# A helical minibinder against a site of mixed polarity on an HscB homolog

A site that mixes hydrocarbon with charge poses a double problem: a binder must cover the nonpolar surface without cutting the neighbouring ionic groups off from water or a partner. The co-chaperone HscB homolog from Sinobacterium presented such a site to a 67-residue minibinder. All structures and binding outcomes here were computed, and none was measured by experiment.

Target sequence: MGVLGLEKSFFELFDFDAEYAVDYVELDRRYRLLQQEFHPDRFAAEGDREQRVALQMSAFINEAYDTLKSPLKRAQYLLKLAGKDASGENTTNHDGEFLMQQIMLREQLEEVSEAPDAEVAIEELRESVEQNYEQMIEGFSTAYSKGDYTRATLLVARMQFLFKLLIEVERVEERLLDY

Starting binder: SLYAGMSPEGRAALRRFERIVGVLAEMLEDFRGVVDDPEPVESFARDVAEVREAHYEELLAELRRAQ

Predicted starting complex, target first:
């Protein structure tokens, strides 16, 4: 038993190509199989070295799964893998519309508790933010597949900001629903 | 100062502008945390400044109407 998995990419660990699209059903299945194979309990009768390797492998499997199941973390990881080969491109971007849309969404969130039907208003807001997030995901997938890593990096930044906003929306939703 | 005699509508417009400036500052900080290259950061900062300026002009227009 060696530490062979610790040198693999997260995609290689699960026998996937390094692509943004991931089959979540297959990811879950492969994760469970690896967990069963490398669970520390299976090495209880082994020596200290073998048990230490099993713990490292189990932690690595968990980190890889958590990264690949998250659209944001998976995108960040793919850019990290590409960063060694990527070079910057000089492109002009225009983020004004995105910035104005984000201002509008945050104002809606601040006003939602005062709406005539706050529960409907927060649900509609959550759907709007989710739609924005999905659009950035699609944009990332396209940019990454074309090797446009400058645009892909911009889209990850947008995804990160929208993900933070979704967390805020969920917190307000929990308060309004009192559950 | 302009604060003296400001209507409730003018004070609300000022508070909205202050919130917008805070959101824009947070977004610029988050962008800098993800993007290392100075040119994309400078481009994003210019877009932030343009949006801030547009809302400042809206604030001034609202304050003139409230006075």
């Amino acid at each position: 038993m060696g530490v062979l998995g610790l040198e693999k990419s997260f995609f290689e660990l699960f026998d996937f190509d390094a692509e943004y699209a991931v089959d979540y059903v297959e990811l879950d299945r492969r994760y469970r199989l690896l967990q069963q194979e490398f669970h520390p309990d299976r090495f209880a009768a082994e020596g200290d070295r073998e048990q230490r390797v099993a713990l490292q492998m189990s932690a690595f499997i968990n980190e890889a799964y958590d990264t690949l199941k998250s659209p944001l973390k998976r995108a960040q990881y793919l850019l990290k893998l590409a960063g060694k080969d990527a070079s910057g491109e000089n492109t002009t971007n225009h983020d004004g519309e995105f910035l104005m849309q984000q201002i509008m969404l945050r104002e809606q969130l601040e006003e939602v508790s005062e709406a005539p039907d706050a529960e409907v208003a927060i649900e509609e807001l959550r759907e709007s933010v989710e739609q924005n997030y999905e659009q950035m995901i699609e944009g990332f997938s396209t940019a990454y597949s074309k090797g446009d890593y400058t645009r892909a990096t911009l889209l990850v930044a947008r995804m990160q900001f929208l993900f933070k906003l979704l967390i805020e929306v969920e917190r307000v939703e929990e308060r309004l629903l009192d559950y | 100062s302009l604060y003296a005699g400001m209507s409730p509508e003018g004070r609300a417009a000022l508070r909205r502008f202050e919130r917008i400036v805070g959101v824009l500052a947070e977004m610029l900080e988050d962008f800098r945390g993800v993007v290392d290259d100075p040119e994309p950061v400078e481009s994003f900062a210019r877009d932030v400044a343009e949006v801030r300026e547009a809302h400042y002009e809206e604030l001034l227009a609202e304050l003139r109407r409230a006075q």

The target offered nonpolar Leu99, Met100, Ile103 and Phe161 among charged Asp95, Arg106, Glu107, Glu110 and Lys164. The binder laid two helices across them. Each variant carried replacements chosen by a script and was made from, and compared with, the best design so far, called the incumbent.

## The acidic loop and its neighbours

The first variant changed aspartate 47 and valine 51, both in the binder's second helix, to histidine. Asp47 had hydrogen-bonded to the backbone of the target's loop residue Asp95, despite their like charges, and Val51 had rested on target Leu99 and Met100. With both histidines in place, the binder was predicted to bind far worse. No reliable complex emerged, so lost hydrogen bonding and a polar ring against hydrocarbon were only possible explanations.

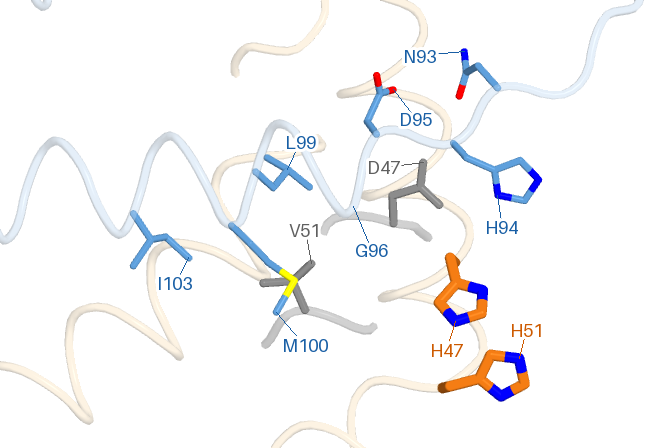
Aspartate 47 and valine 51 to histidine, overlaid on the incumbent's pose near target Asp95, Leu99 and Met100, with old side chains gray, new ones orange and target residues blue. Each close-up shows one of several predicted models, with close polar atoms joined by dashes; only those that persist from model to model count as bonds in the text.

The second variant changed methionine 27 to tyrosine and aspartate 47 to glutamine. Met27, in the first helix, had contacted target Phe98, Leu99, Gln102 and Phe161, while Asp47 had held the loop. Predicted binding moved downward. Tyr27 hydrogen-bonded to target Asp95 and reached Ala157 and Arg158 but left Gln102, and Gln47 bonded instead to the backbone of target Asn93. Binder Leu24 lost target Ile103 and binder Val48 lost target Leu99, suggesting that the new contacts came at the expense of nonpolar packing.

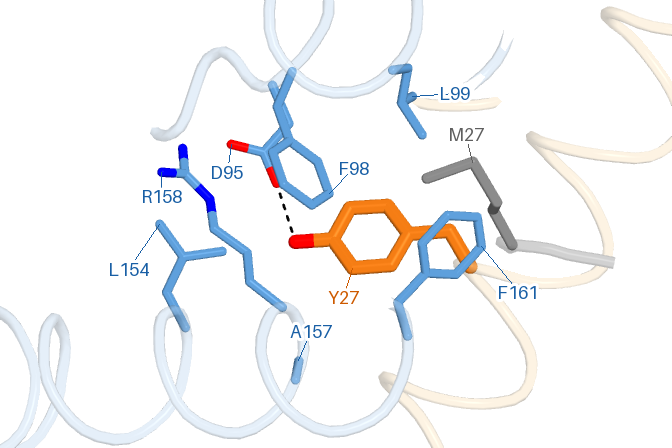
Methionine 27 to tyrosine, among target Asp95, Phe98, Leu99 and Phe161.

Next came valine 34 to tyrosine with phenylalanine 44 to asparagine. Val34, ending the first helix, had grazed target Thr153, Val156, Ala157 and Gln160; Phe44, in the second, had lain against target Asp95 and Leu99. This variant's modelled hold was much weaker, and its placement uncertain. A small amide probably could not cover Leu99 as the ring had, although the tyrosine may have contributed.

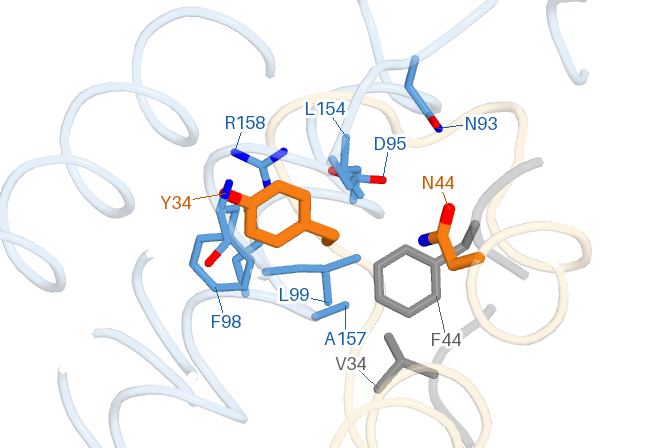
Valine 34 to tyrosine and phenylalanine 44 to asparagine, overlaid on the incumbent's pose near target Asp95, Leu99 and Ala157.

Another variant combined glutamate 26 to lysine with aspartate 47 to glutamate. Glu26, in the first helix, had formed a salt bridge with target Arg106 and touched Phe161; Asp47 had bonded to the loop backbone. The pair greatly weakened predicted binding and left no dependable structure. Lysine may have repelled Arg106, and glutamate's extra methylene may have spoiled the hydrogen-bond geometry.

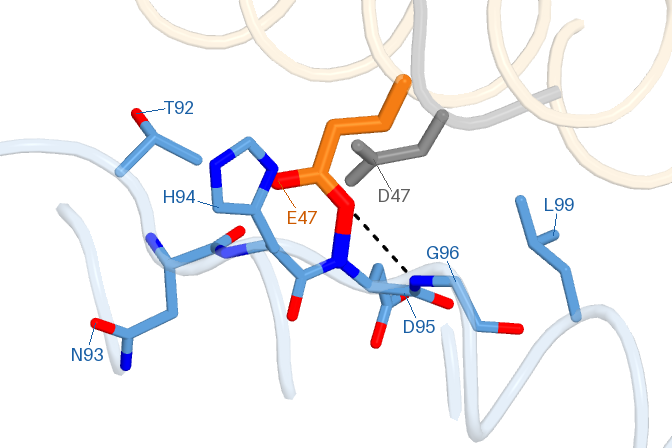
Aspartate 47 to glutamate, beside target Thr92 through Gly96.

Valine 34 to tyrosine then appeared with aspartate 47 to leucine, altering the light contact near target Ala157 and the bond to target Asp95. So modified, the binder was expected to bind far worse, and it could not be placed with confidence. Leucine's side chain cannot form hydrogen bonds, and tyrosine may have been too bulky, but neither effect was isolated.

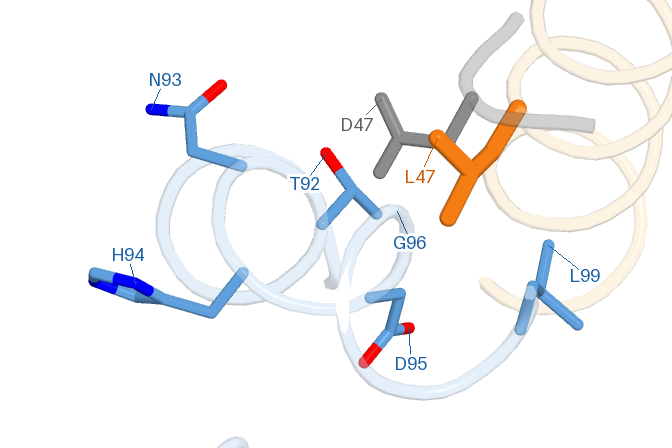
Aspartate 47 to leucine, near target Asp95, Gly96 and Leu99.

## The face of the first helix

The sixth variant changed arginine 19 and valine 23 to methionine, and aspartate 47 to leucine. The old residues had respectively paired with target Glu110, leaned on Arg106 and bonded to Asp95. Computed binding fell steeply. No trustworthy model showed why, but giving up both a salt bridge and a hydrogen bond was a plausible cause.

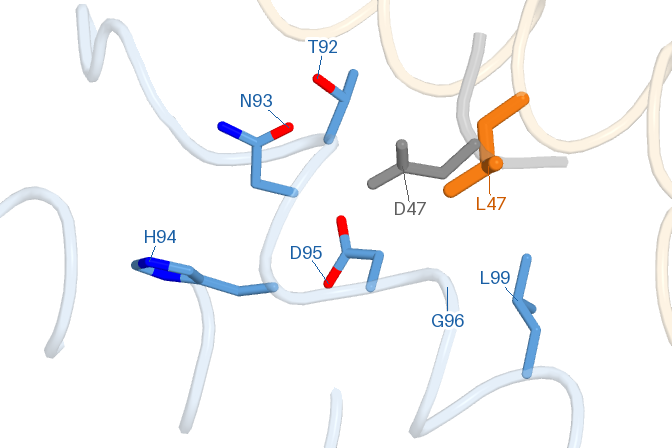
Aspartate 47 to leucine, alongside target Asn93, His94 and Asp95.

The seventh changed isoleucine 20 to phenylalanine, valine 23 to arginine and leucine 24 to methionine. On the target, Ile20 had covered Ile103, Val23 had met Arg106, and Leu24 had spanned Leu99 and Ile103. The predicted hold was far weaker, with no settled binding mode. Crowding around Ile103 or repulsion between the arginines could have been responsible.

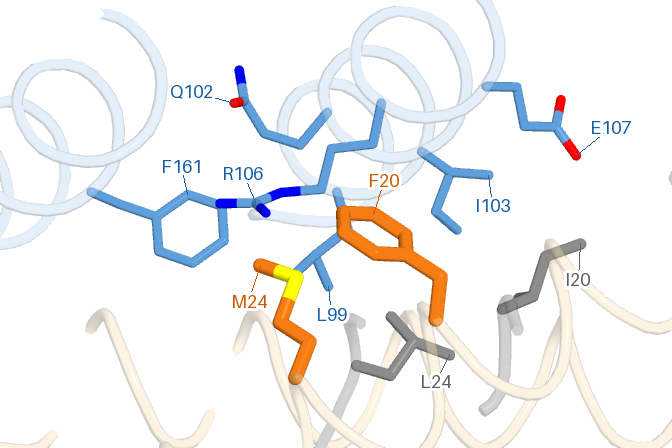
Isoleucine 20 to phenylalanine and leucine 24 to methionine, overlaid on the incumbent's pose near target Leu99, Ile103 and Arg106.

Leucine 24 to valine followed, with aspartate 30 to glutamine and phenylalanine 44 to tyrosine. Leu24 and Phe44 had shared target Leu99, while Asp30 had touched target Phe161 and paired with Lys164. These replacements sharply weakened modelled binding, leaving the contacts unresolved. Each carried a possible cost: shorter reach, a lost charge, or a hydroxyl to desolvate.

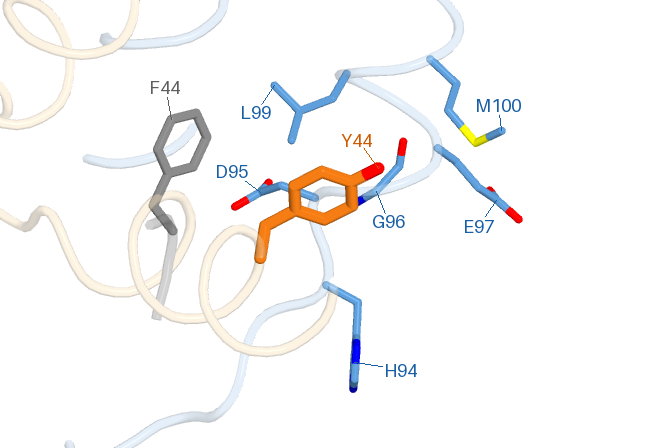
Phenylalanine 44 to tyrosine, overlaid on the incumbent's pose near target Asp95, Gly96 and Leu99.

Valine 23 to asparagine and glutamate 26 to valine altered a packing partner and an ionic partner of target Arg106. With these in place, the binder was predicted to bind much worse and found no convincing orientation. Arginine offers a hydrocarbon stem and a charged tip, and the replacements probably matched neither. The starting design remained the incumbent.

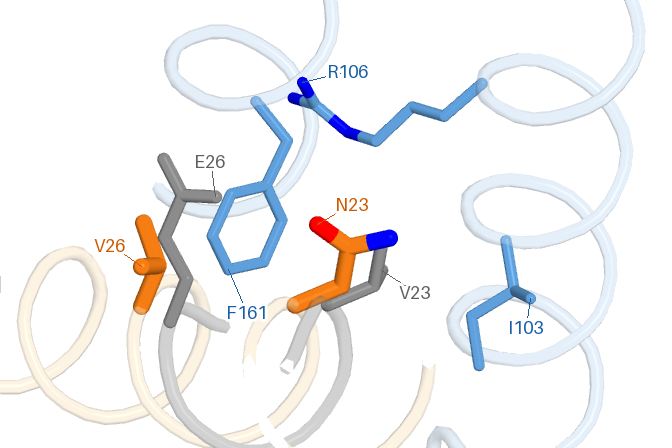
Valine 23 to asparagine and glutamate 26 to valine, with target Ile103, Arg106 and Phe161.

## The flanks of the site

The tenth variant changed valine 34 to methionine and proline 40 to arginine. Val34 had only brushed the target around Gln160, and Pro40, early in the second helix, had made no lasting contact. Predicted binding moved upward, and this variant became the incumbent. Met34 settled against target Gln160 and Phe161, and binder Phe31 also gained Phe161, although binder Met27 lost target Phe98. Arg40 merely skimmed target Thr91 and Leu154. Methionine's flexible nonpolar reach offered a likely explanation, but the two replacements were not separated.

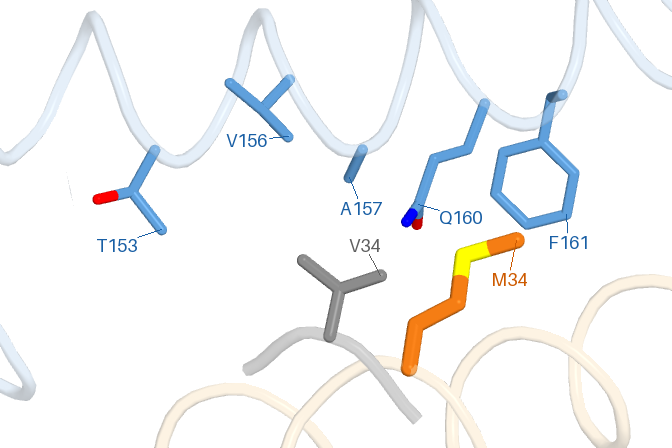
Valine 34 to methionine, with target Ala157, Gln160 and Phe161.

Arginine 16 to lysine was then combined with aspartate 47 to histidine. Arg16, in the first helix, had formed a salt bridge with target Glu107, and Asp47 had retained its bond to target Asp95. The computed hold was weaker. Lys16 touched Glu107 without pairing, and His47 bonded instead to the backbone of target Thr92. Binder Arg19 switched from target Glu110 to Glu107, while binder Leu24 and Val51 lost target Leu99 and Gly96, respectively. Poorer ion pairing and looser packing may both have mattered.

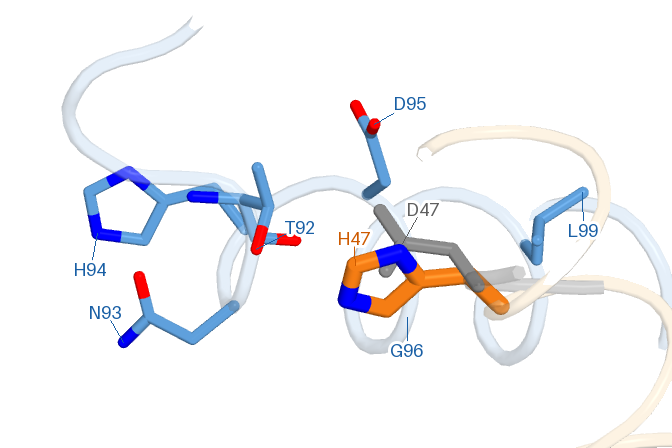
Aspartate 47 to histidine, with target Thr92, Asp95 and Gly96.

The twelfth variant changed glycine 22 to arginine, methionine 27 to leucine and leucine 63 to tyrosine. Met27 had touched target Leu99, Gln102 and Phe161; neither Gly22 in the first helix nor Leu63 in the second had a steady partner. Together the replacements weakened predicted binding. Arg22 paired with target Glu110, Leu27 kept methionine's partners, and Tyr63 stayed unengaged. Binder Glu26 lost a salt bridge to target Lys164, and binder Val51 lost target Gly96, but the contacts did not clearly explain the decline.

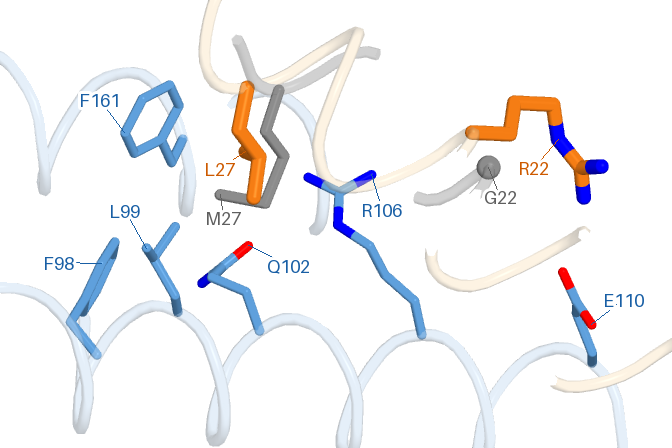
Methionine 27 to leucine and glycine 22 to arginine, with target Leu99, Gln102, Glu110 and Phe161.

Glycine 22 to arginine recurred with valine 23 to isoleucine and glutamate 29 to aspartate. Of these first-helix residues, only Val23 had consistently touched the target, at Arg106. With this set in place, the binder was predicted to bind better, and it became the incumbent. Arg22 again paired with target Glu110, Ile23 reached target Ile103 as well as Arg106, and Asp29 remained free. Binder Arg19 gained a salt bridge to target Glu107, while binder Glu26 again lost Lys164. Because Arg22 had also appeared in the preceding variant, it did not guarantee a gain; isoleucine's added packing and the retention of Met27 plausibly mattered.

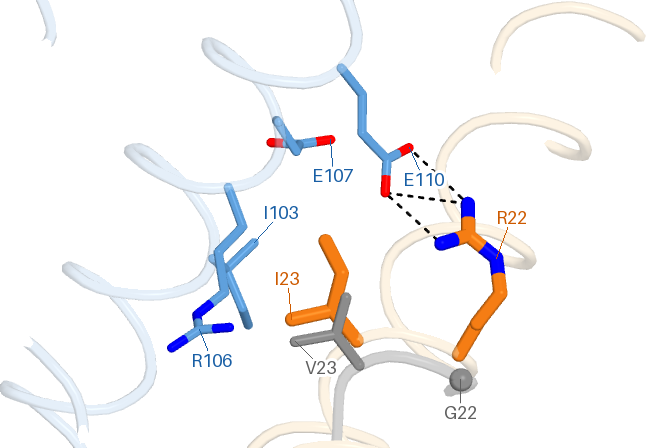
Valine 23 to isoleucine and glycine 22 to arginine, with target Ile103, Arg106, Glu107 and Glu110.

## Around the turn between the helices

The fourteenth variant changed aspartate 37 to alanine and glutamate 39 to asparagine. Asp37, in the binder's loop, had lacked a stable contact, and Glu39, in the second helix, had scarcely reached target Asn90. Modelled binding rose, and both replacements were carried forward. Asn39 hydrogen-bonded to Asn90 and, along with binder Arg40, lay against target Glu89, although binder His55 lost target Met100. Removing negative charge probably eased the approach to this acidic stretch of loop.

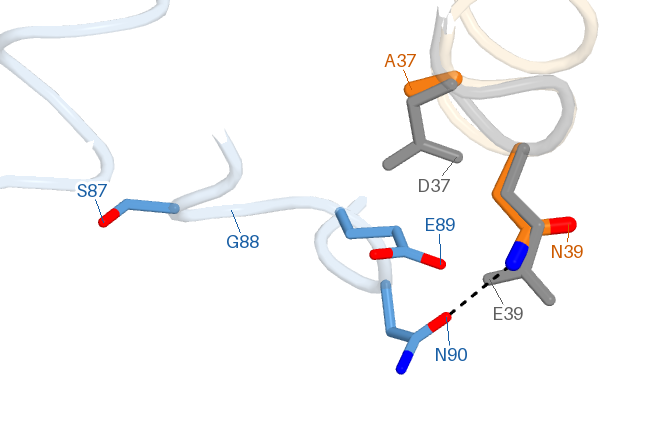
Glutamate 39 to asparagine and aspartate 37 to alanine, with target Ser87 through Asn90.

Methionine 34 to lysine was paired with phenylalanine 44 to histidine. Met34 had contacted target Gln160 and Phe161, and Phe44 had contacted target Asp95, Leu99 and Phe161. This variant's predicted hold was far weaker, and the incumbent stood. No credible complex was available, but polar groups probably suited the surroundings of Phe161 poorly.

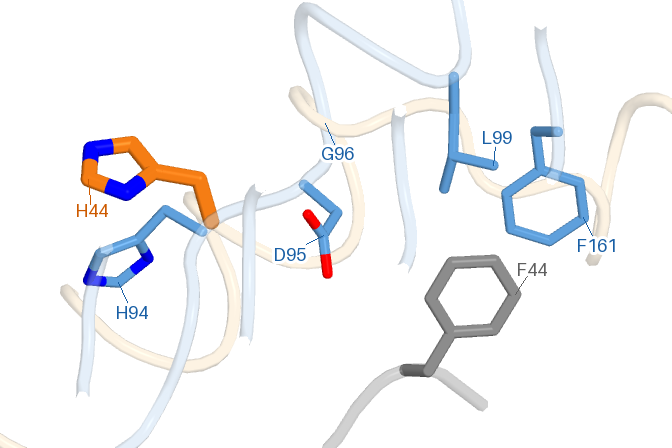
Phenylalanine 44 to histidine, overlaid on the incumbent's pose near target Asp95, Leu99 and Phe161.

## The interface as a whole

The best design was the fourteenth variant, predicted to bind far better than the start. It had accumulated Arg22, Ile23, Asp29, Met34, Ala37, Asn39 and Arg40.

Final binder: SLYAGMSPEGRAALRRFERIVRILAEMLDDFRGMVDAPNRVESFARDVAEVREAHYEELLAELRRAQ

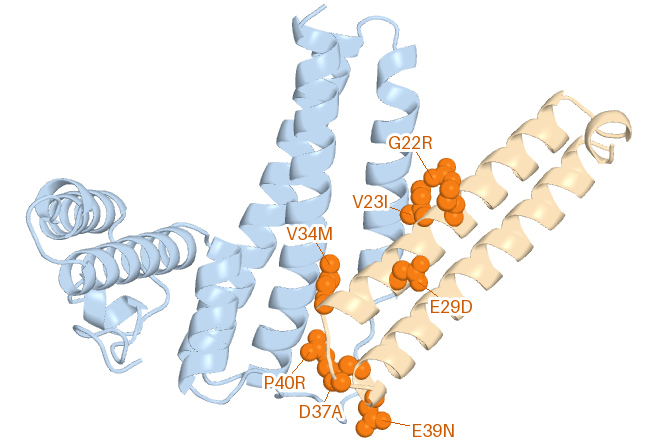
The final complex, with the target pale blue, the binder pale orange and side chains differing from the start as orange spheres.

The predictions favored a nonpolar centre: binder Ile20, Ile23 and Leu24 on target Ile103; binder Met27, Phe44, Val48 and Val51 around target Leu99; and binder Phe31 and Met34 against target Phe161. At the rim they favored binder arginines 16, 19 and 22 facing the target's Glu107, Glu110 and Glu111 cluster, and binder Asp30 opposite target Lys164. Along the target's loop they favored a neutral amide at binder position 39 and aspartate at 47, despite the neighbouring like charge.

They disfavored every variant that replaced binder Glu26, Met27, Phe44 or Asp47, as well as those with tyrosine or lysine at 34, or methionine, arginine or asparagine at 23. Since replacements always came in groups, these preferences described combinations more securely than individual residues.